Target, a Flavobacteriaceae protein containing a methylated-DNA-[protein]-cysteine S-methyltransferase DNA-binding domain: MKSPKIVAVPEKMQKYYGTGSMLHPEIGMVEEAIALVPFGKVITIDTLARALAQTYGADVTCPLRIGNHLKRLSKTASQLPFWRVVRTDGYLIKFDNWEYWATVLAKEGFVLKFTKSNQVKVGMQSHQLFQFSIGGADH

Starting antibody Fv, numbered sequentially along each chain: VH: EVKLVESGGGLVKPGGSLKLSCAASGFPFEKYIMSWVRQTADKRLEWVASILGESIPLYSGSVKGRFTISRDIARNILYLQMSSLRSEDTAMYYCARVEPGVFGFAYWGQGTLVTVSA VL: DVVVTQTPLSLPVSLGDQASISCRSSQSLIDADGDSLLEWYLQKPGQSPKLLIYKATNRASGVPDRFSGSGSGTDFTLKISRVEAEDLGVYYCFQDKHLPFTFGGGTKLEIK

This is the structural model for those sequences.
Amino acid sequence: MKSPKIVAVPEKMQKYYGTGSMLHPEIGMVEEAIALVPFGKVITIDTLARALAQTYGADVTCPLRIGNHLKRLSKTASQLPFWRVVRTDGYLIKFDNWEYWATVLAKEGFVLKFTKSNQVKVGMQSHQLFQFSIGGADH
Amino acid sequence: EVKLVESGGGLVKPGGSLKLSCAASGFPFEKYIMSWVRQTADKRLEWVASILGESIPLYSGSVKGRFTISRDIARNILYLQMSSLRSEDTAMYYCARVEPGVFGFAYWGQGTLVTVSA
Amino acid sequence: DVVVTQTPLSLPVSLGDQASISCRSSQSLIDADGDSLLEWYLQKPGQSPKLLIYKATNRASGVPDRFSGSGSGTDFTLKISRVEAEDLGVYYCFQDKHLPFTFGGGTKLEIK
């Protein structure tokens, strides 16, 4: 078990993420976090990224690495709820078998809308958005 | 009151085509997964197809490539376009609504009979 | 495809008997939340199927409490504590965890 990798935000990314430290999350960190997302709720990559950064003492978390870990979980038939993670703009993440996972979300009560650009918007109300506990202790 | 009424069944020769309809009323049609389920003469049930949201289809392996599920949101109609029909497609075809959170077909139509015979 | 096997194929009973129907799945039906995605239906002669039990153990609205579902994962049972004439017909289990979704072959509950 290795310590989490925290690096400086690369110069070319600083206009998007600012200066400071960036967490390169391991898959187990993503697994532990998404395991908390219950039936009928979704979390955006942005919210997940902020929660991971706060937990492991970084300023930001690399969202591309989060996305790659979620795709890896989808390919290994993980039982962890990777399908309850959506893009920050509310679109379904297009895993290889995304039609099946769209079915799962619809069964959980999410209204799905197919857009002209072949993307799926996940319609959600505020009670369907998962947030980690507010007021976490300083670490 | 939730109501589902199938129509469009009939007698057709192998290789032929047929389009089934299911008129839906009493609920916000676009918010539900709608499905076709069929029953053969030996009483076996088979899930055929489902449609999510506006136009996202799923198919059983036995019909994929031959059948097309679709819906008209404005008219509250679910469709099943059947092509390249085979004798094993002979069945009573039911329209069913999938219940969010319950995960089951709580509402079924009366069915429409499709017979594929030489 | 996930195979769902029902036993027995035919179950002759007397009115008032307890009846028990088994359903076995070739793969686990447990979802991420610990629920088993297995439903039970009853189809009476000349009628459409009617949902009895969802997620293995929950009675659907309007279903009498003499019906109970049990089991998890791969092995499931539907019990009828006291069979009434209105309970006669064909019982099906259905899994919706794995594509393609599949029904069991049916169990005919009939008078001895």

The site centered on the target's helical stretch from W98 to E108, flanked by F39, W83, R84 and strand residues such as F114. All structures and binding changes here were computed from modelled interfaces, and none was measured. Each variant was built on and compared with the reference, the best design up to that point.

## Heavy-chain 56

The first variant swapped I to L at position 56 in heavy-chain CDR-H2, where the isoleucine rested against target W98, F114 and V120. Predicted binding was weaker. No reliable pose emerged, but this hydrophobic patch may depend on isoleucine's particular branching.

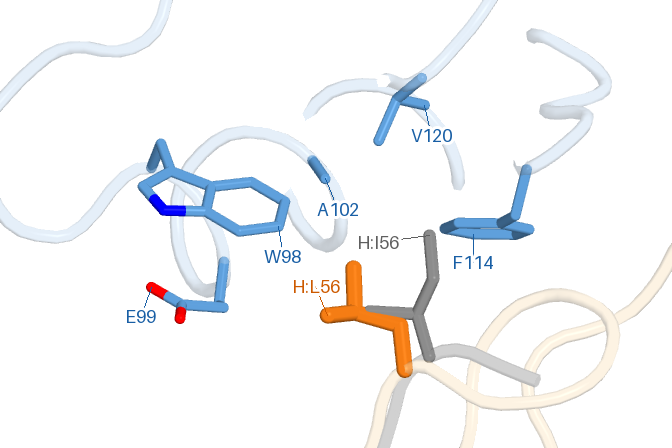
Heavy-chain I to L at position 56 near target W98, F114 and V120, with the old side chain gray, the new one orange and the target blue. These views use one predicted model apiece and draw its polar contacts as dashes; the description keeps to bonds found in a majority of the models.

## Light-chain 96

In light-chain CDR-L3, D96 formed a salt bridge and a backbone hydrogen bond with target K107. With D to E at position 96, predicted affinity rose, and the variant became the reference.

E96 kept only the salt bridge. Elsewhere, heavy-chain I33 reached target T103, heavy-chain I56 reached A102, and light-chain D33 no longer sat close to the like-charged E108. The longer side chain may have let the Fv settle more favorably.

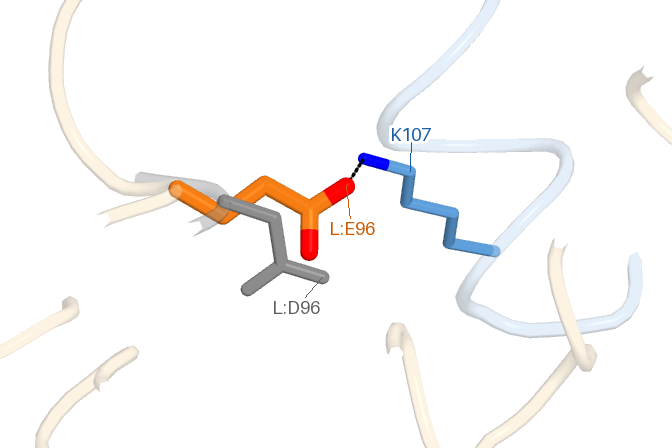
Light-chain D to E at position 96, beside target K107.

## Light-chain 55 and 96

Two light-chain swaps came together: K to Y at position 55, in CDR-L2, and E to F at position 96. K55 had only grazed target F39, while E96 paired with K107. Predicted affinity fell sharply, and the complex could not be modelled with confidence. A nonpolar ring may suit the lysine's surroundings poorly, but neither swap was tested alone.

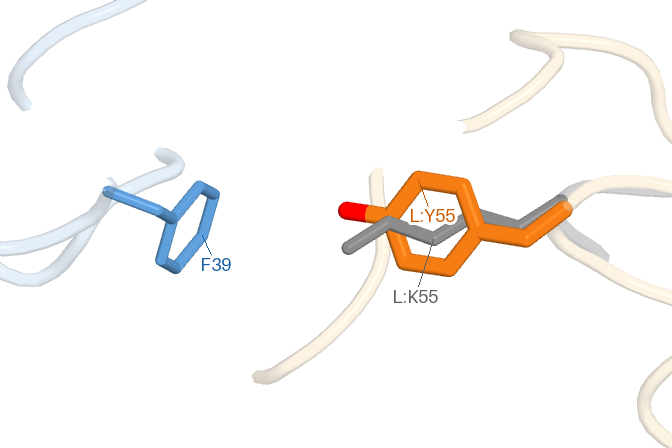
Light-chain K to Y at position 55 near target F39, with the variant overlaid on the earlier pose.

## Heavy-chain 101

G101 in heavy-chain CDR-H3 made a backbone-to-backbone hydrogen bond with target K107. The swap of G to Y at position 101 was expected to help and was carried forward.

The tyrosine preserved that bond and lay against target F39, E108 and G109, while heavy-chain P100 gained contact with K107. The ring probably covered surface that glycine had left bare.

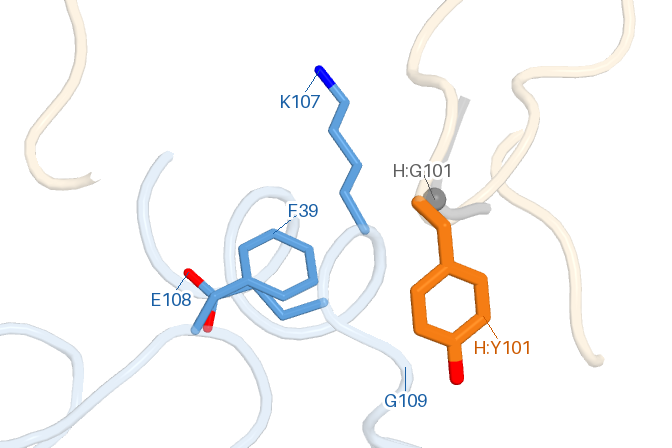
Heavy-chain G to Y at position 101, among target F39, K107, E108 and G109.

## Light-chain 30

This variant swapped I to L at position 30 in light-chain CDR-L1, where the backbone hydrogen-bonded to target Q79. Predicted binding was essentially unchanged, so the reference stayed. The bond survived, though heavy-chain V98 lost contact with target K107. A backbone interaction plausibly tolerates either side chain.

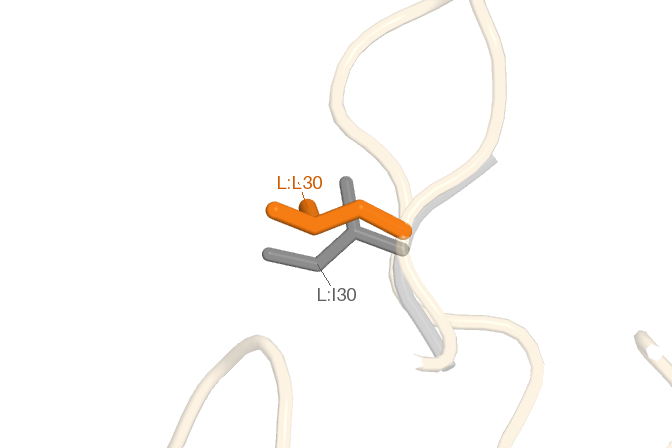
Light-chain I to L at position 30, with no target residue near enough to draw.

## Heavy-chain 52

L52 in heavy-chain CDR-H2 nestled against target A102, T103, A106 and L112. After a swap of L to F at position 52, predicted affinity fell.

The phenylalanine kept A106 and L112 but gave up A102 and T103, and heavy-chain V98 came away from target K107. The ring apparently sacrificed helix contact and offered nothing in return.

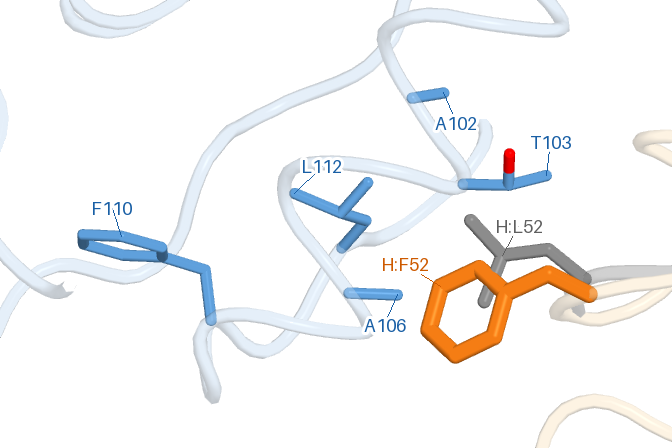
Heavy-chain L to F at position 52, near target A102, T103, A106 and L112.

## Light-chain 96 again

The light-chain swap of E to N at position 96 replaced the salt-bridge partner of target K107 with a neutral amide. Predicted affinity held about level, and E96 was retained.

The asparagine only brushed target Y100 and K107, and light-chain K97 lost a hydrogen bond to Q79. The salt bridge therefore seemed dispensable, at least with a polar replacement.

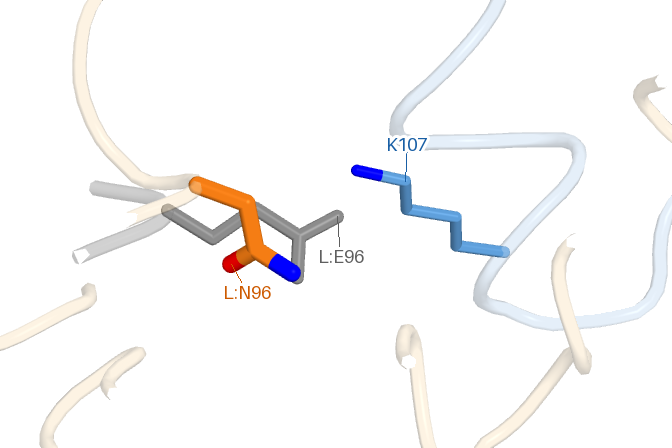
Light-chain E to N at position 96, beside target K107.

## Heavy-chain 52 again

Next came L to E at position 52 of the heavy chain, where leucine touched target A102, T103, A106 and L112. Predicted binding was much weaker, with no trustworthy pose. Burying a carboxylate against this largely nonpolar surface would probably cost hydration without supplying a countercharge.

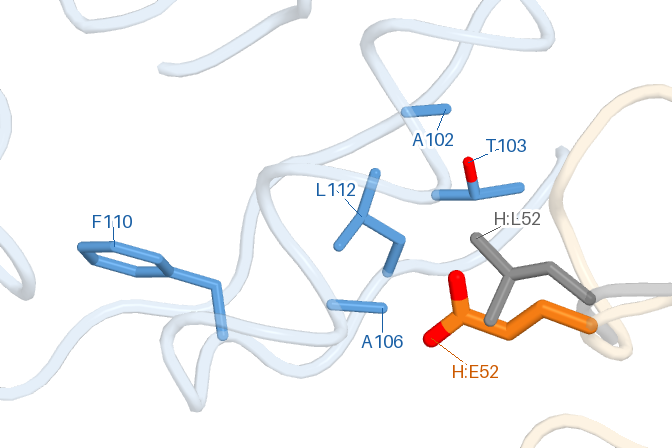
Heavy-chain L to E at position 52, overlaid on the earlier pose near target A102, T103, A106 and L112.

## Heavy-chain 52 revisited

The same heavy-chain leucine, still spanning target A102, T103, A106 and L112, underwent a swap of L to Y at position 52. Predicted affinity rose, making this the new reference.

Like phenylalanine, tyrosine touched A106 and L112 and lost the other two contacts, but it also hydrogen-bonded to the backbone of L112. Since the two rings differ only by a hydroxyl, that bond was the likely source of the gain.

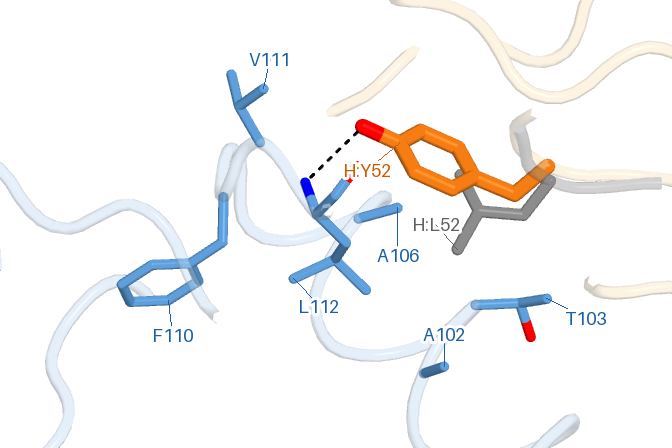
Heavy-chain L to Y at position 52, near target A106, F110, V111 and L112.

## Light-chain 33

D33 in light-chain CDR-L1 lay against target F39 and formed a salt bridge with R84. Swapping D to E at position 33 was expected to hurt. Glutamate kept both interactions, so the contacts did not explain the loss.

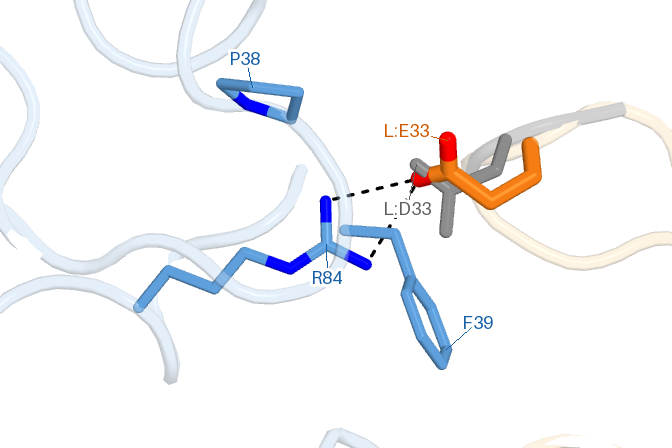
Light-chain D to E at position 33, near target P38, F39 and R84.

## Light-chain 96 revisited

Another light-chain variant swapped E to L at position 96, opposite the glutamate's partner, target K107. Predicted affinity dropped steeply, and no dependable pose was found. Given that neutral asparagine was tolerated, the likelier problem was leucine's branched, nonpolar bulk beside the lysine, rather than the missing charge.

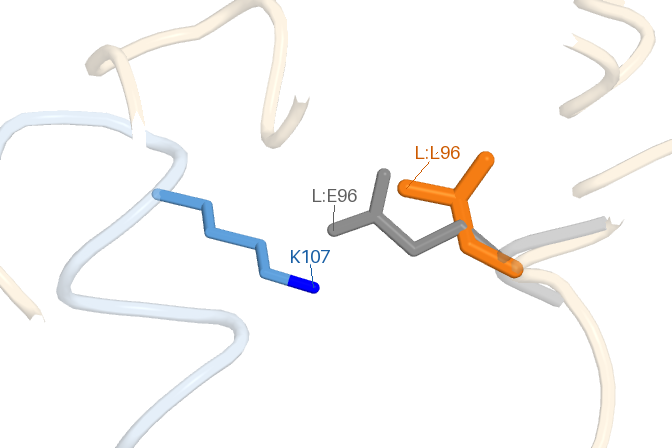
Light-chain E to L at position 96, overlaid on the earlier pose beside target K107.

## Heavy-chain 33 and 100

This variant combined heavy-chain I to V at position 33, in CDR-H1, with P to R at position 100, in CDR-H3. I33 had touched target T103, A106 and K107, and P100 had touched K107. Predicted binding was stronger, and both swaps entered the reference.

V33 kept only T103, while R100 lay against target G109 and hydrogen-bonded to its backbone. Arginine's reach and hydrogen-bond donors may suit the loop beyond the helix, but the two contributions could not be separated.

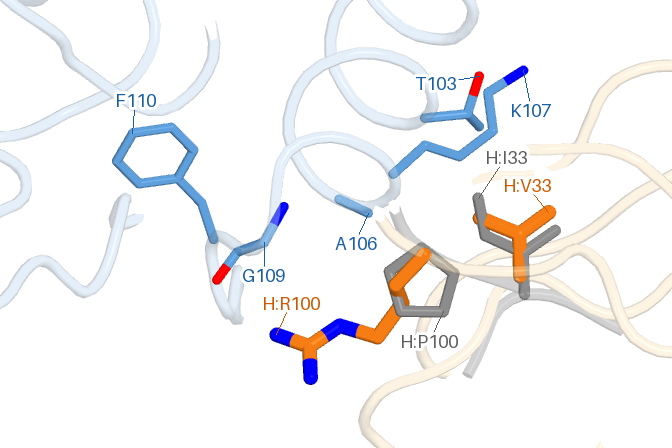
Heavy-chain I to V at position 33 and P to R at position 100, near target T103, A106, K107 and G109.

## Heavy-chain 58 and light-chain 33

Heavy-chain L to I at position 58, in CDR-H2, was paired with light-chain D to N at position 33. L58 had rested on target E99, Y100 and T103, and D33 had touched F39 and paired with R84. Together the swaps were expected to hurt badly.

I58 lost T103, and N33 kept F39 but lost the salt bridge. Either loss, or both, could have been responsible.

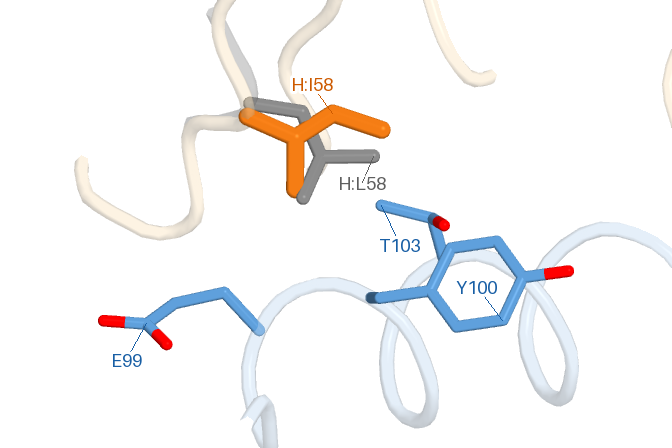
Heavy-chain L to I at position 58, near target E99, Y100 and T103.

## Heavy-chain 58 and 101

The heavy chain received L to F at position 58 and Y to H at position 101. L58 had contacted target E99, Y100 and T103, while Y101 covered E108 and G109 and bonded to the K107 backbone. Predicted binding was far weaker.

F58 lost T103, as I58 had. H101 kept the backbone bond but traded E108 and G109 for F39, and heavy-chain I56 left target W98. Packing seemed to loosen in both loops, though neither swap could be singled out.

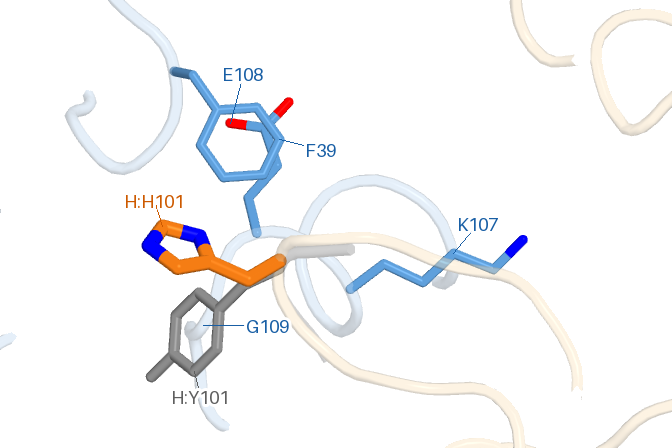
Heavy-chain Y to H at position 101, among target F39, K107, E108 and G109.

## Heavy-chain 55

S55 in heavy-chain CDR-H2 touched target F114. Swapping S to F at position 55 made little difference to predicted affinity, and serine stayed. The ring still contacted only F114, suggesting that extra bulk found little more to grip.

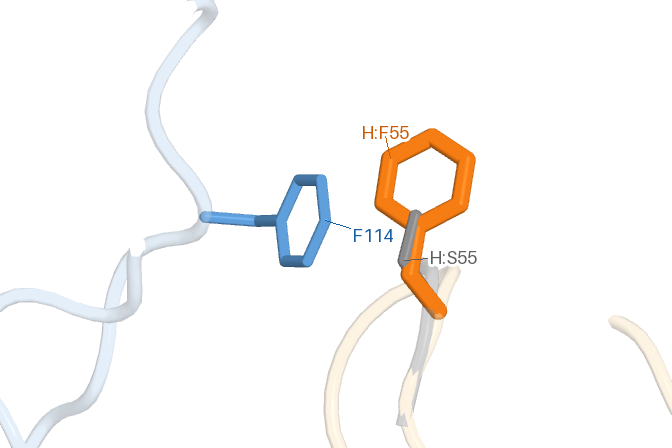
Heavy-chain S to F at position 55, beside target F114.

## What the predictions favored

The best design carried heavy-chain V33, Y52, R100 and Y101 with light-chain E96. Its interface was modelled confidently, and its predicted binding was far stronger than the starting design's.

Its sequence: VH: EVKLVESGGGLVKPGGSLKLSCAASGFPFEKYVMSWVRQTADKRLEWVASIYGESIPLYSGSVKGRFTISRDIARNILYLQMSSLRSEDTAMYYCARVERYVFGFAYWGQGTLVTVSA VL: DVVVTQTPLSLPVSLGDQASISCRSSQSLIDADGDSLLEWYLQKPGQSPKLLIYKATNRASGVPDRFSGSGSGTDFTLKISRVEAEDLGVYYCFQEKHLPFTFGGGTKLEIK

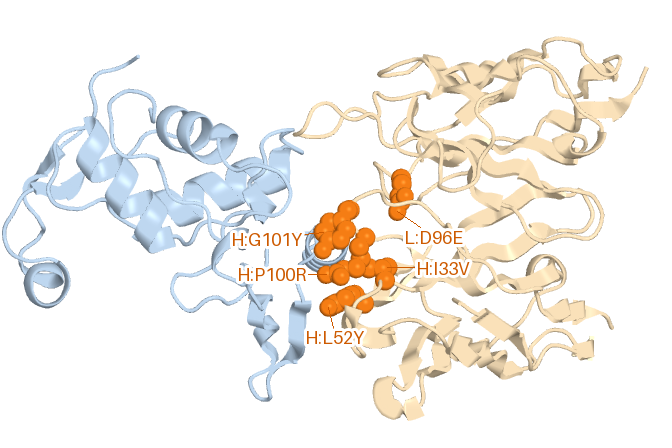
The final complex, with the target pale blue, the binder pale orange and the changed side chains as orange spheres.

On the heavy chain, the predictions favored packing combined with hydrogen bonds to the target's backbone: Y52 at L112, Y101 along K107 to G109, and R100 at G109, the last tested only together with V33. They preferred isoleucine at 56, against target W98 and F114. L58 on the target helix looked worth keeping, although it was only changed in double swaps. F103 against target F39 and K107 was never varied.

On the light chain, they favored the short acid D33 facing target R84 and a polar residue at 96 facing K107, with glutamate and asparagine about equal. The swaps to avoid, by these predictions, were leucine and possibly phenylalanine at light-chain 96, glutamate at light-chain 33, leucine at heavy-chain 56, and glutamate or a ring lacking the hydroxyl at heavy-chain 52.